Designing a nanobody against a GCN5-related N-acetyltransferase

A phenylalanine on a helix, with aspartates and histidines close by, marks the site studied here on a GCN5-related N-acetyltransferase from the Terrabacteria group. The site also takes in a strand near the N-terminus and a loop just beyond the helix.

Target sequence: MSYQFHAMSDKEAQAISTWHYEPPYDFYDLEQDPEDLAEFLSAEKRAERYFVVYDEQGQLIGFFVFTPGENGVLEIGLGLHPDLTGHGTGSHYITAGLDFAHDHFRPTTFALRVAAFNTRAKKVYERAGFIPRYTYEQHTNGGAFPFVYMTKAVKNSPE

Starting nanobody: QVQLVESGGRLVQTGGSLRLSCAASGDISSSFRMGWFRQAPGKEREFVAAILLSSGVSYYADSVAGRFTISRDNAKNTVALQMNSLKPEDTAIYYCAASRRGWRKSDFDYWGQGTQVTVSS

Co-folded model of the target and the binder:
Amino acid sequence: MSYQFHAMSDKEAQAISTWHYEPPYDFYDLEQDPEDLAEFLSAEKRAERYFVVYDEQGQLIGFFVFTPGENGVLEIGLGLHPDLTGHGTGSHYITAGLDFAHDHFRPTTFALRVAAFNTRAKKVYERAGFIPRYTYEQHTNGGAFPFVYMTKAVKNSPE
Amino acid sequence: QVQLVESGGRLVQTGGSLRLSCAASGDISSSFRMGWFRQAPGKEREFVAAILLSSGVSYYADSVAGRFTISRDNAKNTVALQMNSLKPEDTAIYYCAASRRGWRKSDFDYWGQGTQVTVSS
């Protein structure tokens, strides 16, 4: 399976904004977070941090959002097309995103945030080498929800 | 050392298709990225597409996404660029390039001699 990356266009952002997940994962529907939706639909706010992923058949299968932070940390947001979730491909998909981000952004650490209820995604991230660091409350979707911050080191220090 | 030899550049009409090929030899391995850059007259060399040989993960410039496809054949150490729906703006010298570490222009240590692609009205 080969994954093809390029910067997210307005047309692709519009298509992704209509994605709906089965409960409880509809928590992640973009319409549930108006601020996230507004950023998603704005070319200026996407600022070449938003990338789409296609498969070899030319089907849009997902997206990644990369946010550079301090000390070489790259924060990762991602989504997989609703029809593709729960089919055992998540670790391969995130690994491809990490390979792309490594080459494109050259970070020293990957970081991501996952809602505590989403044990499926947490397992996928752990299999990809992410380690939970702490749990916190995040105010989103009209409420406060527990989230887990997870990191993965990109490379070893020189000896 | 790695040596890169491009082939396939020629004159084509607008809307046409063309396939470029790049053969790599020397100390190349699956840890490399191979890709294509292009340089139009009077312009700087710009990124077109690249592929990670180990996984097949690929990345495309906005100007070619959806029209160009990069592919690999690791058994032959070759990379191809399938170019569809060609426009006059695609006219350039196309360079094959290889990198041990990433796909920023400065990451590419090895370059071919280039092959001319001309797209006529």

All structures and binding changes here come from a model's predictions for each variant, not from measurements. Residues are numbered sequentially along each chain, not by an antibody scheme. Each step makes replacements in the parent sequence, meaning the best nanobody so far.

The first step is Y59→F + W103→F. The binder's Y59, in CDR2, rests against target F5, H6, F51, F100 and H104, while its W103, in CDR3, lies on target F100, D103 and H104. If built, would this variant bind better than the parent sequence?

Probably not; it is predicted to fall short, and has no reliable pose. The lost hydroxyl or the smaller ring at 103 could be responsible, but the two are not separated.

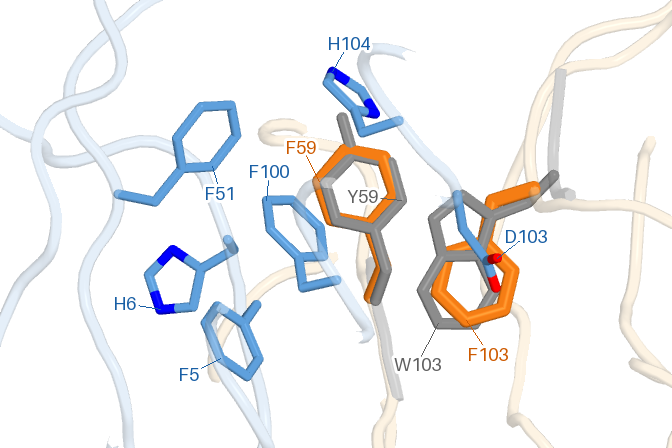
Y59→F + W103→F beside target F5, F100, D103 and H104, with old side chains gray, new ones orange and target residues blue. Each close-up shows one of several predicted models, with close polar atoms joined by dashes; only those that persist from model to model count as bonds in the text.

R104→N changes a CDR3 arginine that sits near another positive charge, target R106. What is the expected consequence for binding?

Predicted binding drops sharply, and the model cannot place the nanobody with confidence. Removing a repulsion might seem helpful, so the contacts do not explain this result.

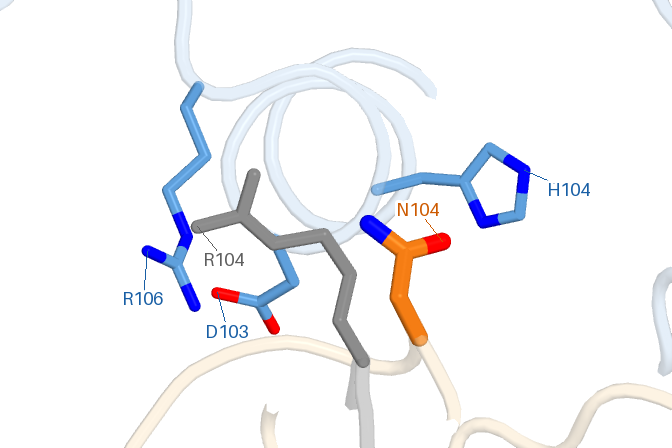
R104→N with target D103, H104 and R106.

G56→P + V57→G alters CDR2, where the glycine grazes target S2 and Y3 and the valine nestles against target F5 and A96. Hypothetically, would binding get worse or better?

Much worse, the model predicts, with no dependable arrangement of the complex. Proline may distort the backbone, and glycine gives up a hydrophobic side chain; either could contribute.

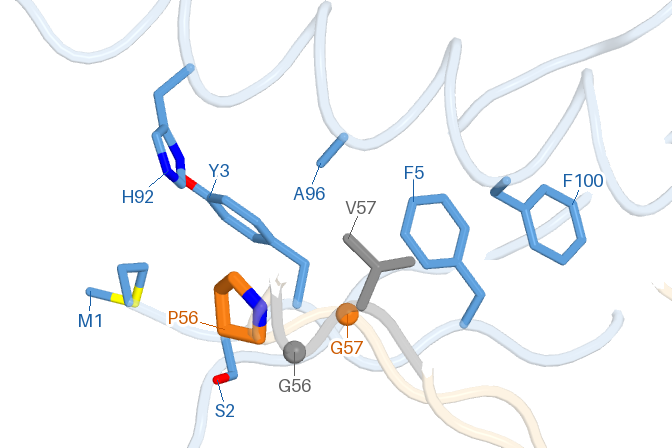
G56→P + V57→G overlaid on the parent's pose, with target S2, Y3, F5 and A96.

D107→Q replaces the CDR3 aspartate that forms a salt bridge with target R106. Would this variant outdo the parent sequence?

Probably not; it is predicted to fall far short, and its placement is uncertain. Glutamine is polar but neutral, which suggests that the negative charge matters opposite this arginine.

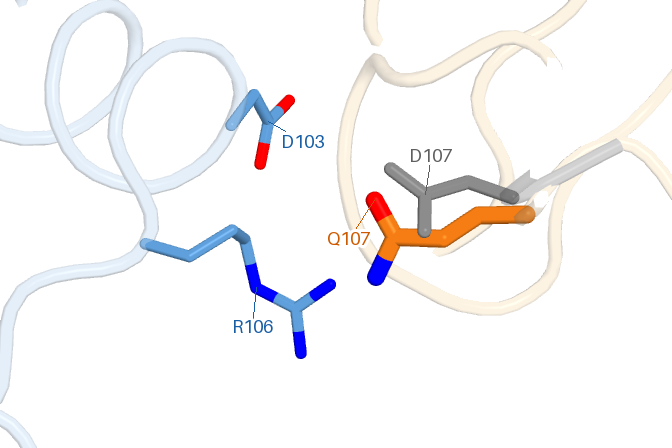
D107→Q overlaid on the parent's pose, with target D103 and R106.

R33→Y changes a CDR1 arginine that lies against target D103 and pairs with its charge. What does that mean for binding?

Computed binding is greatly reduced, and no trustworthy pose emerges. Tyrosine offers bulk but cannot form the salt bridge, a likely reason for the loss.

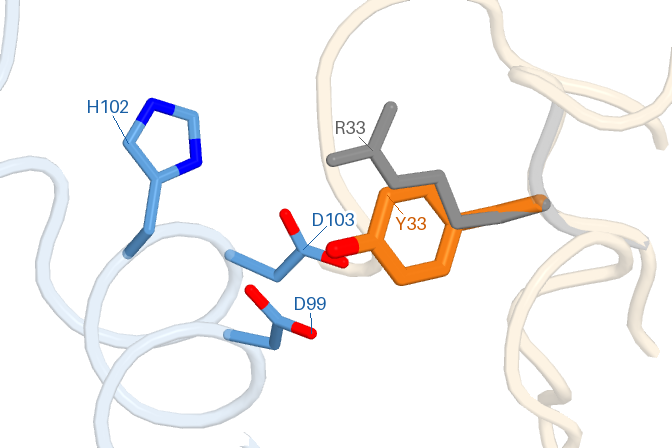
R33→Y overlaid on the parent's pose, with target D99, H102 and D103.

G56→P now comes alone, at the CDR2 glycine that brushes target S2 and Y3. Would it weaken or strengthen binding?

It is predicted to weaken it greatly, leaving the pose unresolved. Proline is therefore harmful even with the binder's V57 intact. Its rigid ring may disturb the neighbouring stretch, where binder S58 and Y60 make backbone hydrogen bonds to the target's strand.

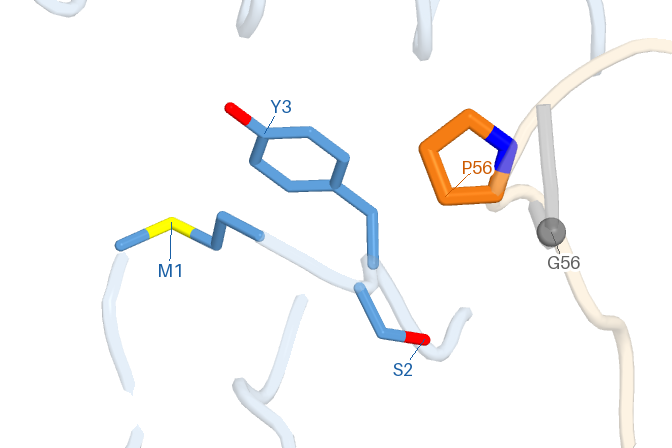
G56→P with target M1, S2 and Y3.

G102→K puts a lysine in CDR3, where glycine makes only glancing contact with target D103. If made, would this nanobody beat the parent sequence?

Probably not; its predicted binding is far weaker, with no convincing pose. A nearby acid does not guarantee a salt bridge, and the loop may need glycine's flexibility or small size.

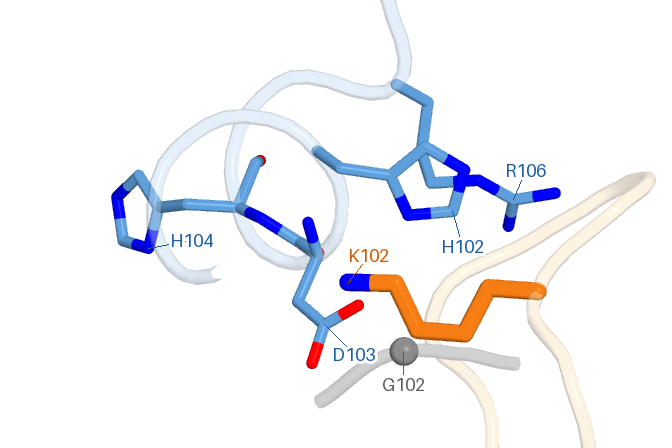
G102→K overlaid on the parent's pose, with target H102, D103, H104 and R106.

Y59→S swaps the CDR2 tyrosine that sits among target F5, H6, F51, F100 and H104. How is binding expected to respond?

It falls steeply in the prediction, and the nanobody has no settled position. Serine keeps a hydroxyl but probably leaves this aromatic cluster unfilled.

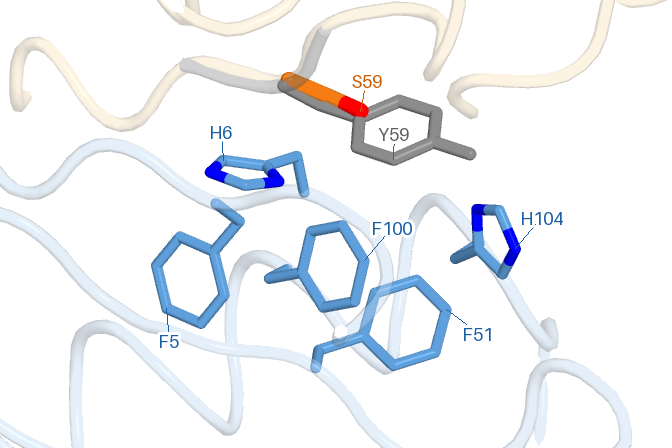
Y59→S overlaid on the parent's pose, with target F5, H6, F51, F100 and H104.

Y59→D gives the same position, surrounded by target phenylalanines and histidines, an acidic side chain. Would binding be better or worse?

Far worse, by prediction, and again no pose can be trusted. Aspartate lacks the ring, and burying a charge beside phenylalanines is probably costly as well.

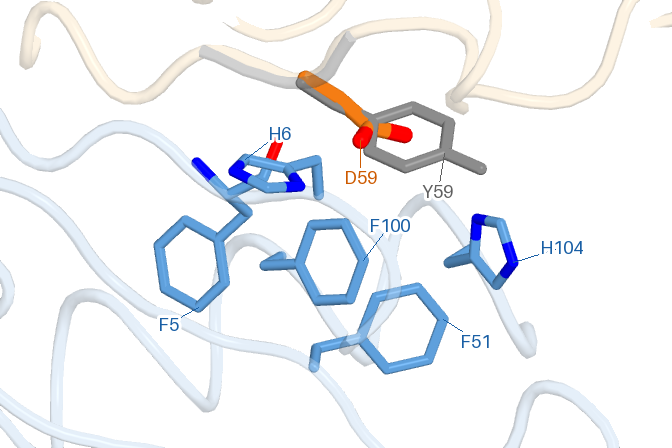
Y59→D overlaid on the parent's pose, with target F5, H6, F51, F100 and H104.

Y59→Q + R101→K changes both the tyrosine in that aromatic cluster and a CDR3 arginine near target R106. Would the pair improve on the parent sequence?

Probably not; modelled binding falls far behind, and the geometry is uncertain. Loss of the ring would fit the earlier steps, although the lysine's share is unknown.

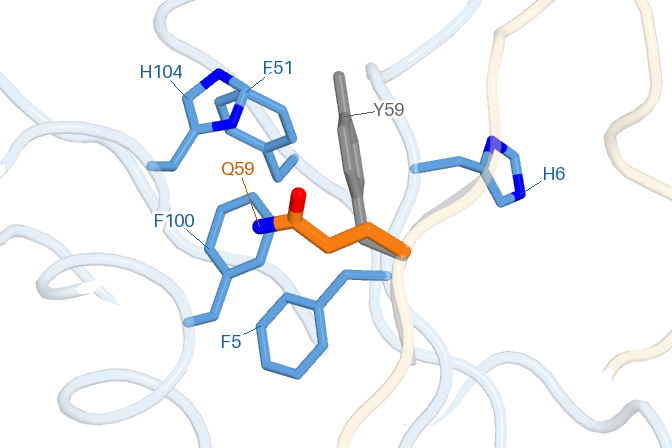
Y59→Q overlaid on the parent's pose, with target F5, H6, F51, F100 and H104.

W103→H replaces the CDR3 tryptophan that covers target F100, D103 and H104. What happens to binding?

The model predicts a large reduction and offers no firm placement. Histidine is smaller and more polar, so it probably covers this part of the helix poorly.

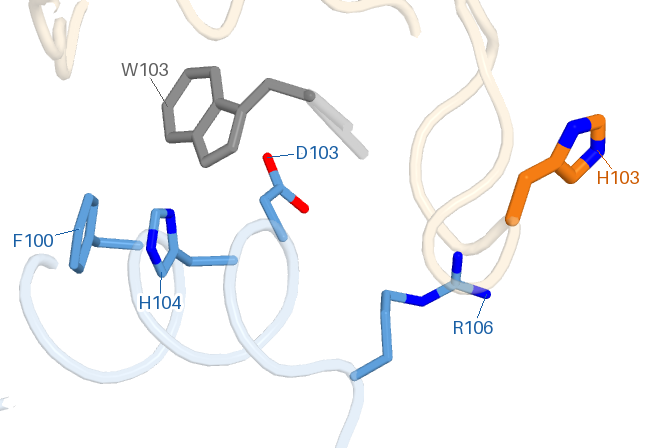
W103→H overlaid on the parent's pose, with target F100, D103, H104 and R106.

R33→V + W103→Y changes two binder residues that meet target D103, the arginine through a salt bridge and the tryptophan through packing. Would this help or hurt?

It is predicted to hurt badly, with no reliable complex. Losing the salt bridge would agree with R33→Y, but the smaller ring at binder position 103 may also count.

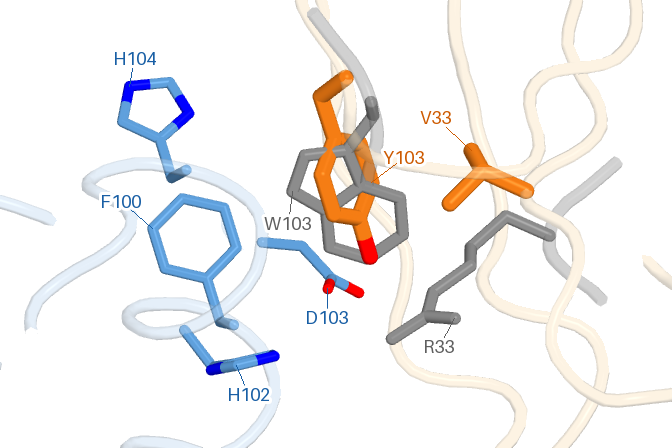
R33→V + W103→Y with target F100, H102, D103 and H104.

G56→R returns to the CDR2 glycine that lightly touches target S2 and Y3. If built, would this variant surpass the parent sequence?

Most likely, yes; predicted binding improves. The binder's R56 lies against target M1 and S2, hydrogen bonds to S2 through its backbone, and pairs backbone to backbone with Y3. This probably extends the grip along the strand, and it suggests that proline's problem is backbone geometry more than bulk. G56→R is carried into the parent sequence.

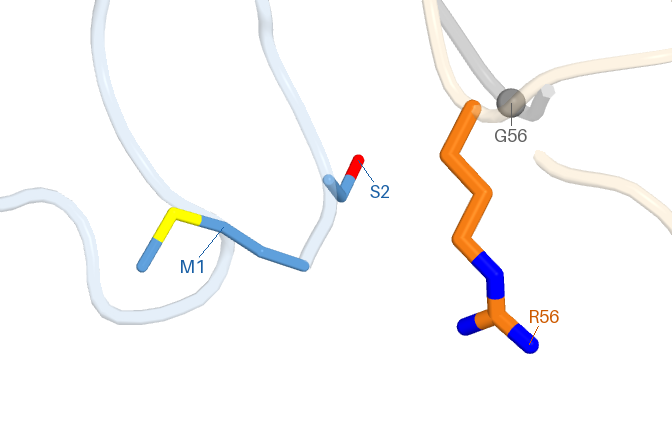
G56→R with target M1 and S2.

F32→W + R56→G changes a CDR1 phenylalanine with no lasting target contact, together with the arginine that engages target M1, S2 and Y3. What is the effect on binding?

Predicted binding is much reduced and the pose is doubtful, so the parent sequence keeps R56. Giving up the new strand contacts is a plausible cause, though the tryptophan may play a part.

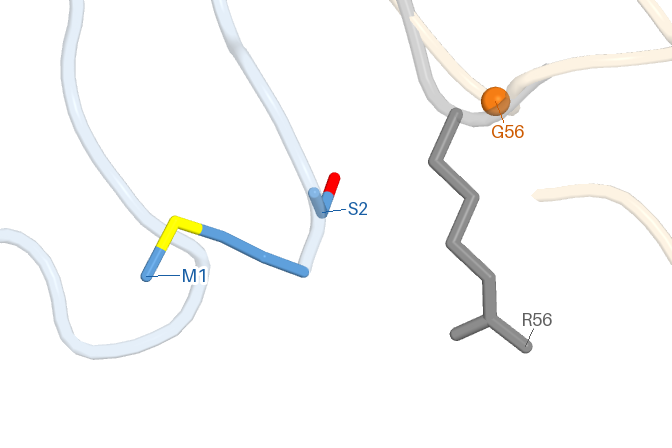
R56→G overlaid on the parent's pose, with target M1 and S2.

V57→L + Y59→L puts two leucines in CDR2. The valine currently touches target F5, A96 and F100, and the tyrosine occupies the aromatic cluster. Would binding be worse or better?

Much worse in the model, which finds no secure pose. Hydrophobic character alone appears insufficient and shape probably matters, but neither replacement can be blamed individually.

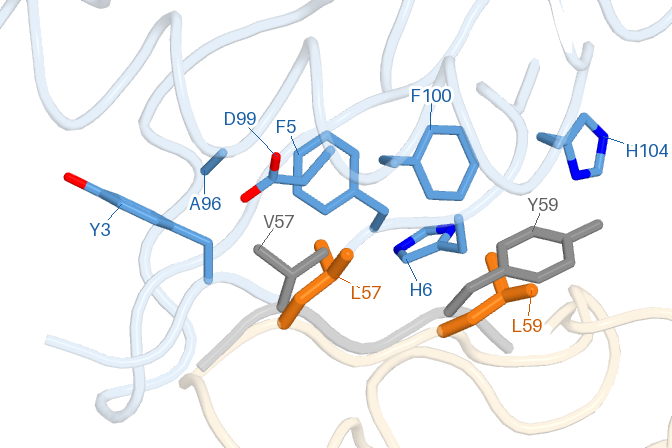
V57→L + Y59→L with target F5, H6, A96, F100 and H104.

D107→E lengthens the CDR3 acid that pairs with target R106. Would it bind better than the parent sequence?

Probably not; the two are predicted to be about even. Glutamate keeps the salt bridge, and the contrast with glutamine suggests that charge matters more than length. The parent sequence retains D107.

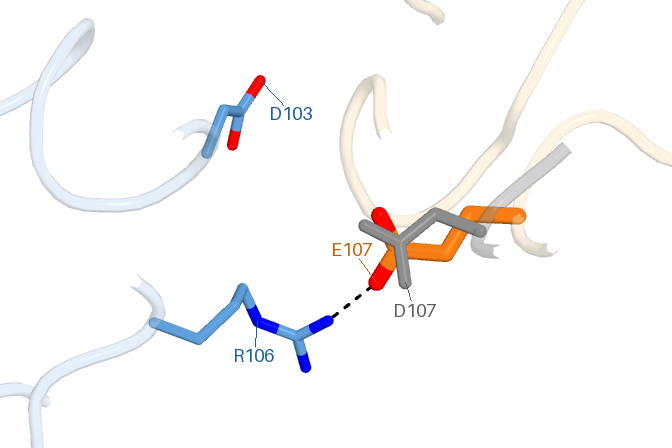
D107→E with target D103 and R106.

F32→W + L52→R changes the CDR1 phenylalanine that has no persistent target contact and a CDR2 leucine resting on target D99. What follows for binding?

Predicted binding is greatly enhanced, and both replacements are kept. The binder's R52 lies against target D99 and D103, forms salt bridges with both, and hydrogen bonds to the backbone of D99. Its W32 makes no consistent contact, and its R56 no longer rests on target S2. Matching arginine to two acids is the likeliest explanation, but L52→R is not tested alone, so an indirect contribution from W32 remains possible.

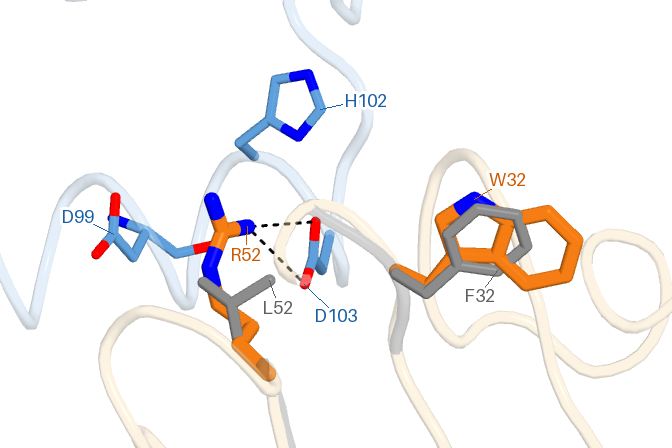
F32→W + L52→R with target D99, H102 and D103.

The best design overall carries F32→W + L52→R + G56→R. Its interface is confidently modelled, and it is predicted to bind far better than the starting nanobody.

Final sequence: QVQLVESGGRLVQTGGSLRLSCAASGDISSSWRMGWFRQAPGKEREFVAAIRLSSRVSYYADSVAGRFTISRDNAKNTVALQMNSLKPEDTAIYYCAASRRGWRKSDFDYWGQGTQVTVSS

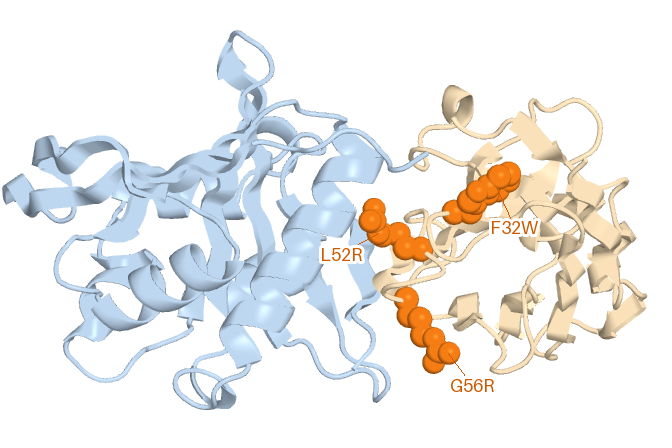
The whole final complex, with the target pale blue, the binder pale orange and the side chains that differ from the start as orange spheres.

The predictions favor a binder that pairs its backbone with the target's strand, through binder S58 and Y60, and covers the aromatic surface around target F5 and F100. That surface is served by a compact hydrophobic side chain at binder position 57, tyrosine at 59 and tryptophan at 103. They also favor complementary charges: arginines at binder positions 33 and 52 facing the helix's aspartates, and either acid at 107 facing target R106. Arginine is preferred at 56, although its contacts are less evident in the final model.

The predictions argue against proline at binder position 56, smaller side chains at 59 or 103, and loss of charge at 33 or 107. They also favor keeping the binder's G102 and R104, even though neither shows an obviously helpful contact.